Student: The target is a nitroreductase family deazaflavin-dependent oxidoreductase from the Terrabacteria group.

Target sequence: MQVDIQNFADEDFCYLTTIGRRSGKPHTIEIWFAAHGTTLYLLSGGRDKADWVKNMRQQPAVQVKLATHTYTGQARILTAGTEDELARQIVFAKYTPRSTDDLTGWSNDSLAVAIDLHNEVQ

Starting binder: MSKEEKREKLREIVKKLFEKLREKYPIIRGSDSLDDFIKLVAELYKGVKEGVLEKVLKSWPLGSKEVMEAVLEEAKKLFENEEVVELIEYYLR

Predicted starting complex, target first:
């Protein structure tokens, strides 16, 4: 079943739930995202040191809440290439007008992550 | 104090700083979690102690230079408190 998330593209935050790599328990964080089709792109300033990145490397099956709707998804850590460049560009474009900060360094140097959304959780 | 109590006390101390900075700098709210921010504070302490602060700042992009300087300024205040330093050093083990 194909999800439609474009109604949520302008939301400031998603709520990402990953599975703790040591505890096995769900961990939820509030984080910036940009939507492209049914994929969400996120940037991690902590890169590989961030717990949510470490968790999704071990268990890529995640959940994401957009507004009042929760979706299952599959995480992918991005490396160089066209999709990596796109992720950085659309996150930068979305949040630059919403921030007083210069996001250039952060967007260029962070680790980019894609989350392919699958199904809404009832 | 037990191992878990030391971790929780450090978390509560850093949480206050995290919430204060999130109000002023949206990128802190949007980029990473409290647990990741605790790691950053601990890395900053290690950077100051070992004389390698510039390496730490380059390795953890946290927005503009202004944001990074604000985080460091507040973190250095924490490093003046011996009880907090002991908690950070325990965290780093």

Tutor: Every structure and outcome here is a prediction, not a measurement.

Student: What does R29K+G30A+D32F+W60Y do to the binder?

Tutor: It ranks far worse than the start. The binder loses R29's salt bridge to target E30 and D32's hydrogen bonds to target S44, G45, G46 and W52. A30 adds packing, but these simultaneous swaps can't be judged separately.

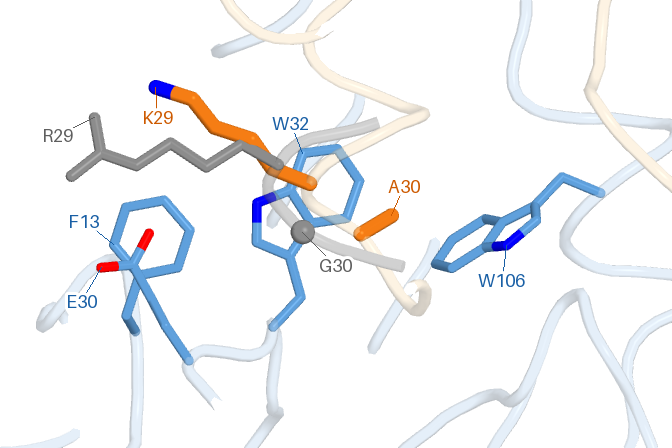
G30A and R29K near target F13, E30, W32 and W106, with old side chains gray, new ones orange and target residues blue. Each close-up shows one of several predicted models, with close polar atoms joined by dashes; the text goes by what most predictions agree on, which may be fewer bonds.

Student: What about W60F alone?

Tutor: A large predicted loss. Binder W60 rests against target G45, G46 and K49, whereas phenylalanine reaches only K49. The broader ring probably covers this glycine-rich loop better.

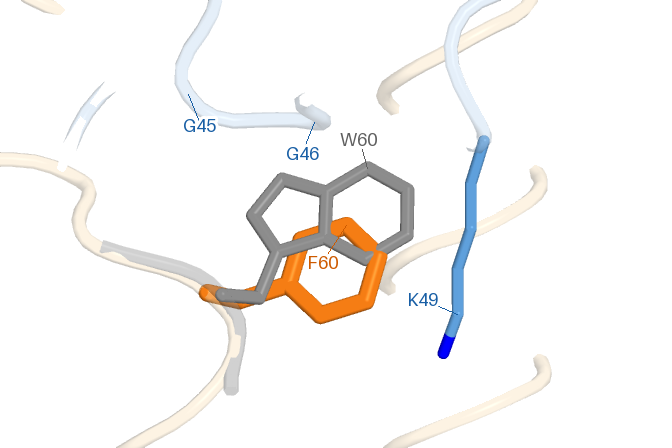
W60F beside target G45, G46 and K49.

Student: And W60Y?

Tutor: It is expected to hurt, though less severely. Tyrosine keeps target G46 and K49 but loses G45, again suggesting that coverage matters.

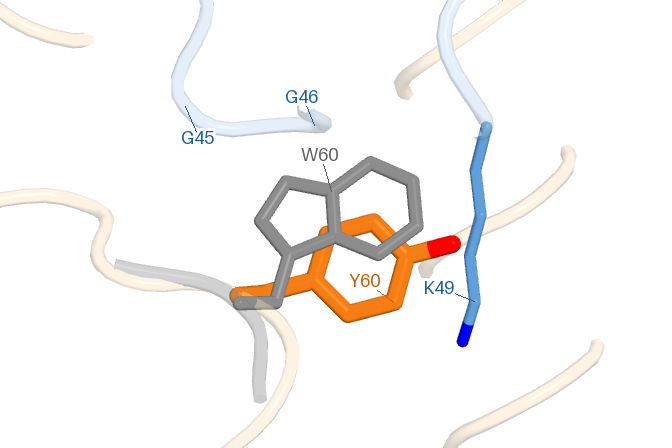
W60Y beside target G45, G46 and K49.

Student: How does S31M+K39E+E43Y+G63M fare?

Tutor: This candidate ranks far worse, with no reliable placement on the target. Binder K39 originally pairs with target D51, which glutamate could repel, though the other swaps may contribute.

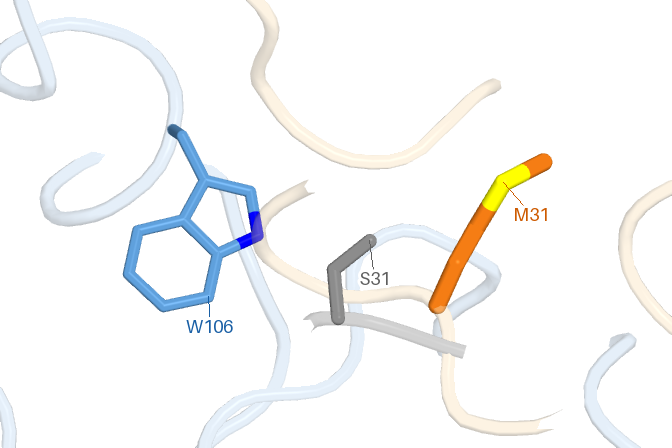
S31M near target W106, overlaid on the starting pose.

Student: What happens with R29E?

Tutor: It is predicted to impair binding greatly, leaving the binder's position uncertain. Binder R29 lies against target F13 and forms a salt bridge with target E30, so reversing its charge probably turns attraction into repulsion.

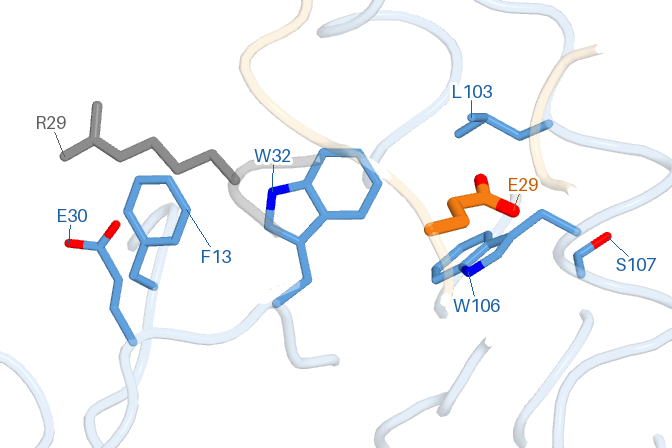
R29E near target F13 and E30, overlaid on the starting pose.

Student: And P61G?

Tutor: The modelled interaction gets much weaker, and no dependable complex emerges. Binder P61 sits against target G45 and D109. Glycine removes that side chain and may loosen the binder's loop.

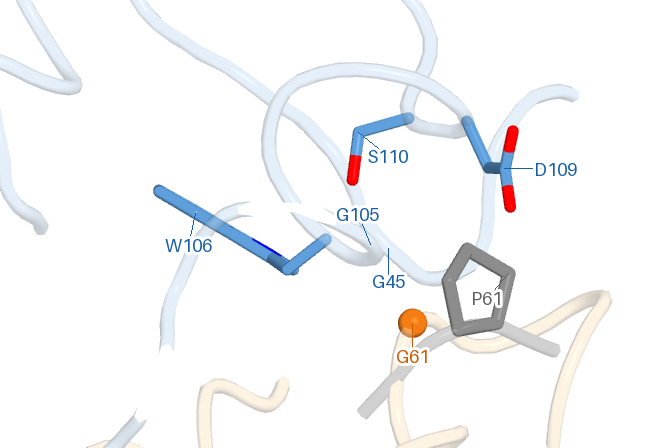
P61G near target G45 and D109, overlaid on the starting pose.

Student: What does Y25Q do?

Tutor: It ranks far worse. Binder Y25 has no consistent target contact, and glutamine only grazes target D101, so the contacts don't explain this.

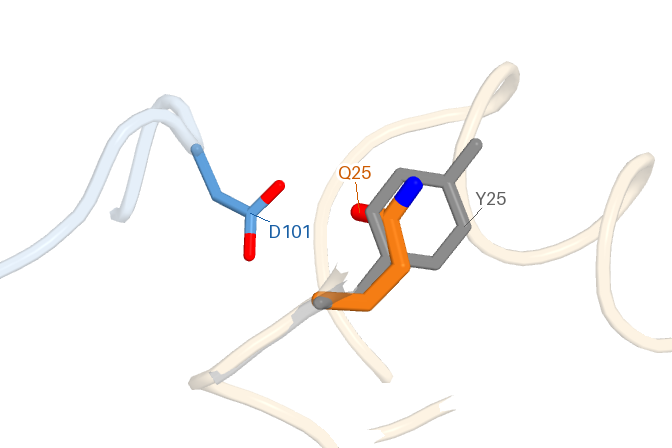
Y25Q near target D101.

Student: How about R22E+R29L+G30R+D36S?

Tutor: A large predicted loss, with no trustworthy pose. It removes both binder arginines that pair with target E30. It also adds bulk where binder G30 hydrogen-bonds to target W32, backbone to backbone. Either could contribute.

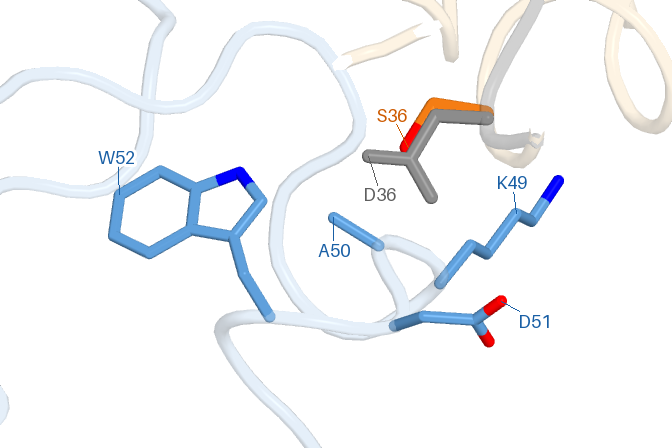
D36S near target A50 and D51, overlaid on the starting pose.

Student: And D32V?

Tutor: It is predicted to improve binding and replaces the start as the current lead. Valine gives up aspartate's hydrogen bonds and has no steady target contact, while binder L62 gains packing against target G45. Perhaps those bonds don't repay the cost of stripping water from a charged group.

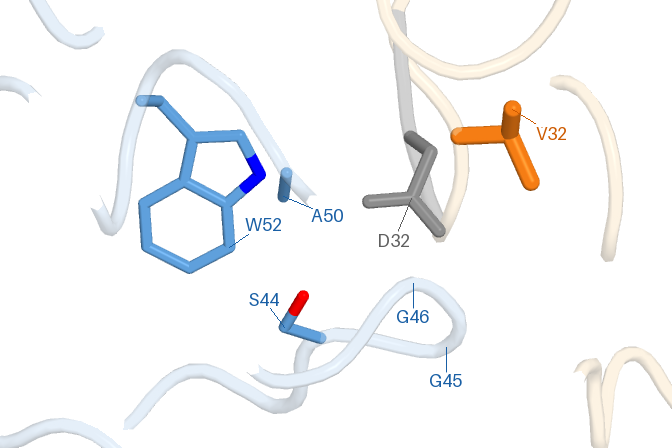
D32V near target S44, G45, G46 and W52.

Student: What does W60Q do to the current lead?

Tutor: The modelled interaction gets weaker. Glutamine merely brushes the loop where tryptophan covers target G46 and K49, and binder E43 loses its salt bridge to target K49. A broad ring again seems useful.

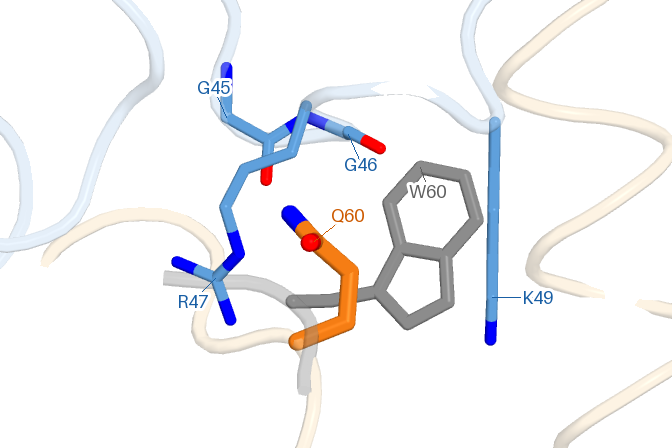
W60Q beside target G45, G46, R47 and K49.

Student: And D35H?

Tutor: It ranks about the same, so binder D35 stays. Histidine removes a negative charge near target D51 but hardly touches it, suggesting that repulsion costs little.

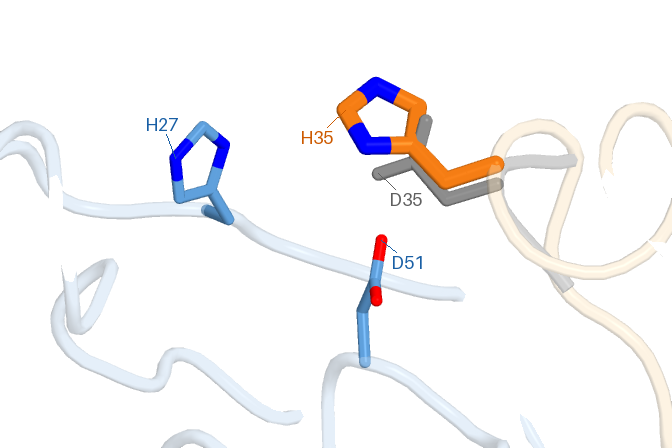
D35H near target H27 and D51.

Student: What about K39Q+K58E+W60Y+P61Q?

Tutor: Predicted binding is essentially unchanged, and the candidate isn't kept. Binder K39's salt bridge disappears, while Q61 hydrogen-bonds to target G45 and D109. Since W60Y alone is expected to hurt the start, gains and losses may cancel here.

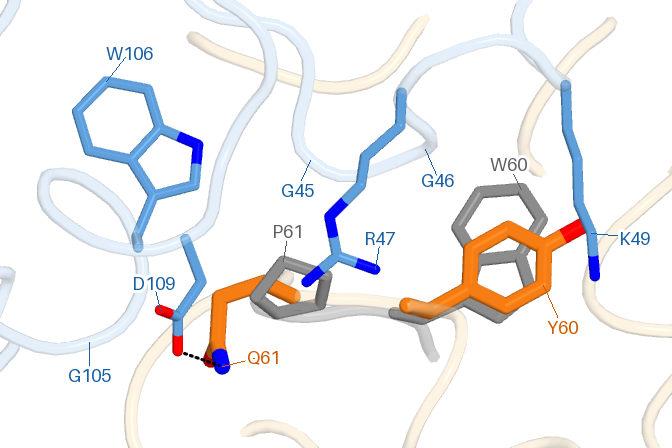
P61Q and W60Y near target G45, G46, K49, W106 and D109.

Student: How does R7Y+R29W+D36Y+W60Y compare?

Tutor: It ranks far worse and can't be placed confidently. Binder R29's pairing with target E30 is removed, and tyrosine may crowd the spot where binder D36 meets target A50 and D51. Neither effect is isolated.

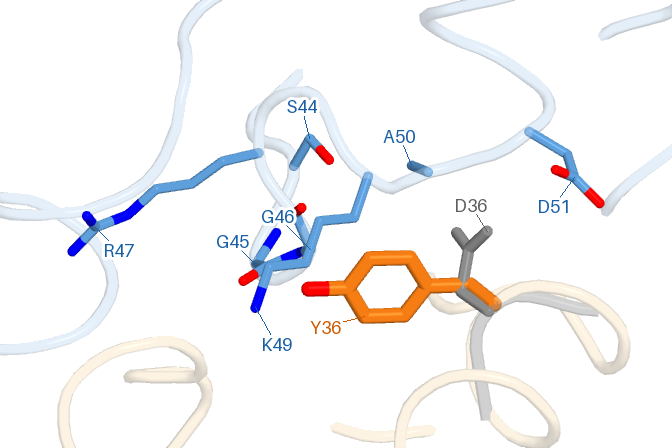
D36Y near target A50 and D51, overlaid on the earlier pose.

Student: And P26V+S31F+P61Y+L62Y?

Tutor: It is expected to hurt badly, and its pose is uncertain. In the current lead, binder S31 touches target W106, while binder P61 and L62 meet target G45. Three aromatic rings may not fit there.

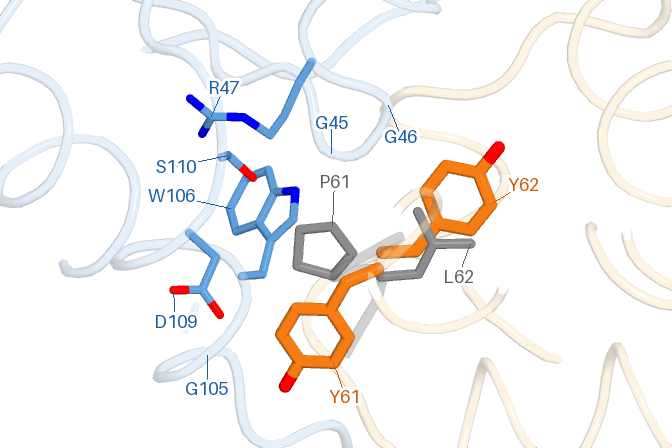
P61Y and L62Y near target G45, R47, W106 and D109.

Student: What about P61D?

Tutor: A predicted loss. Aspartate gains a salt bridge to target R47 but sits near the negative target D109, and binder L62 loses its packing against target G45. Those costs may outweigh the new bonds.

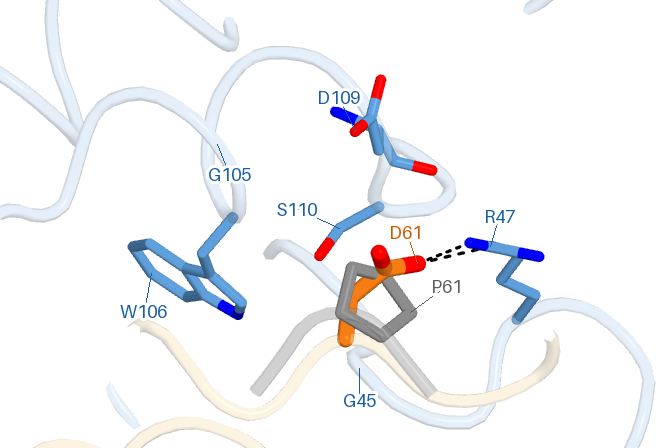
P61D near target G45, R47, W106 and D109.

Student: What does F18R do?

Tutor: It ranks better and joins D32V in the current lead. Neither side chain steadily contacts the target, so the effect is probably indirect. Binder S31 gains hydrogen bonds to target G45 and W106, and binder V32 now meets G45, although binder R22 loses its salt bridge.

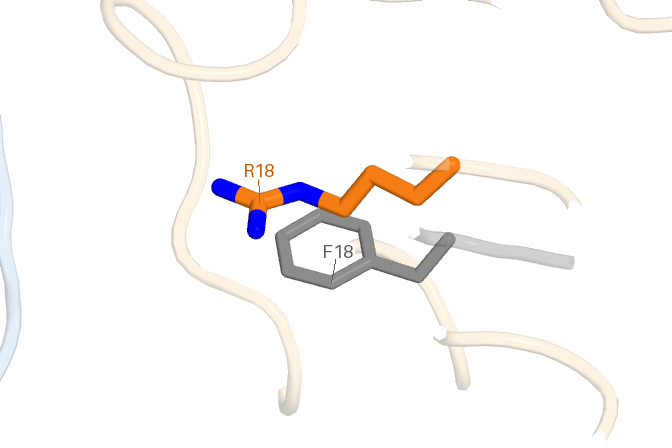
F18R, with no target residue close enough to draw.

Student: And I27V+K65E+E66K+M68K?

Tutor: The modelled interaction gets stronger, and all four swaps carry forward. Binder V27 keeps isoleucine's contacts with target W32, L103 and W106, while E66K removes a negative charge near target D101. Binder R22 regains target E30, and binder P26 settles against target W32. Charge relief may help, but no single swap can take the credit.

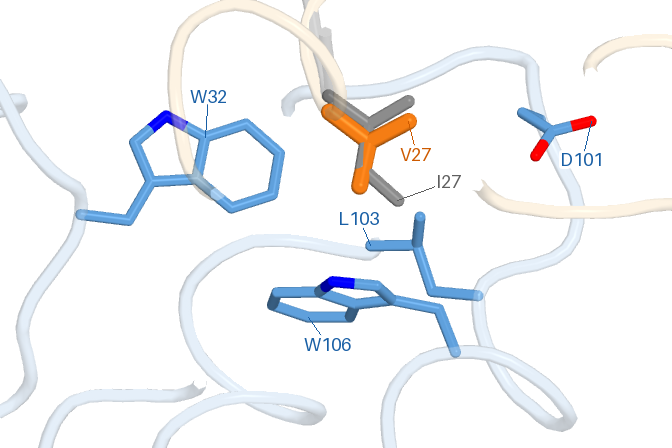
I27V near target W32, D101, L103 and W106.

Student: How about P26A+R29L+K39I+G63W?

Tutor: It is predicted to impair binding severely, with no reliable pose. Leucine and isoleucine cannot reproduce the salt bridges from binder R29 and K39 to target E30 and D51, which plausibly explains part of the loss.

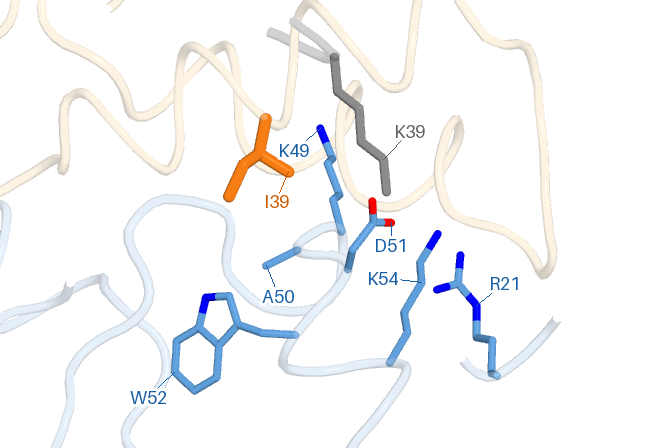
K39I near target R21, K49, D51 and K54, overlaid on the earlier pose.

Student: Which design ranks best overall?

Tutor: The one carrying F18R+I27V+D32V+K65E+E66K+M68K. It ranks far better than the start, and its interface is confidently predicted.

Final binder: MSKEEKREKLREIVKKLREKLREKYPVIRGSVSLDDFIKLVAELYKGVKEGVLEKVLKSWPLGSEKVKEAVLEEAKKLFENEEVVELIEYYLR

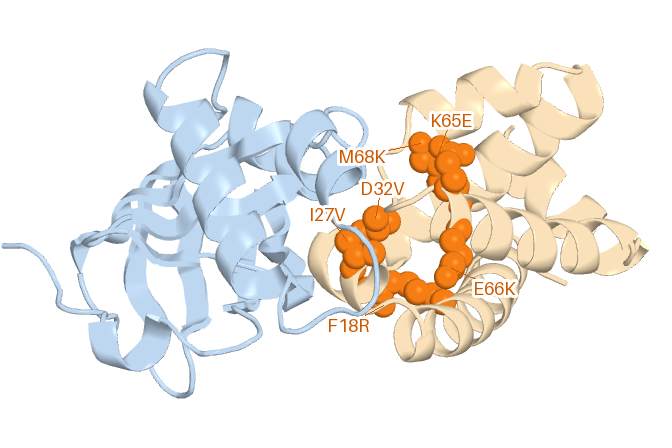
The final complex, with the target pale blue, the binder pale orange and side chains that differ from the start as orange spheres.

Student: So what does this target want from a binder?

Tutor: The predictions favor arginine at binder position 29 against target F13 and E30, tryptophan at 60 over target G46 and K49, and proline at 61 beside target G45 and D109. At binder position 32 they prefer valine to aspartate, despite the lost hydrogen bonds. They also favor binder Y25 over glutamine and R18 over phenylalanine, though neither steadily contacts the target.

With less direct support, they favor a hydrophobic side chain at binder position 27 against target W32, L103 and W106, small residues at 30 and 31 where the backbones meet, and binder R22 and K39 paired with target E30 and D51. They argue against acidic side chains facing target E30 or D109, smaller replacements for binder W60, glycine at 61, and probably several bulky additions to the interface at once.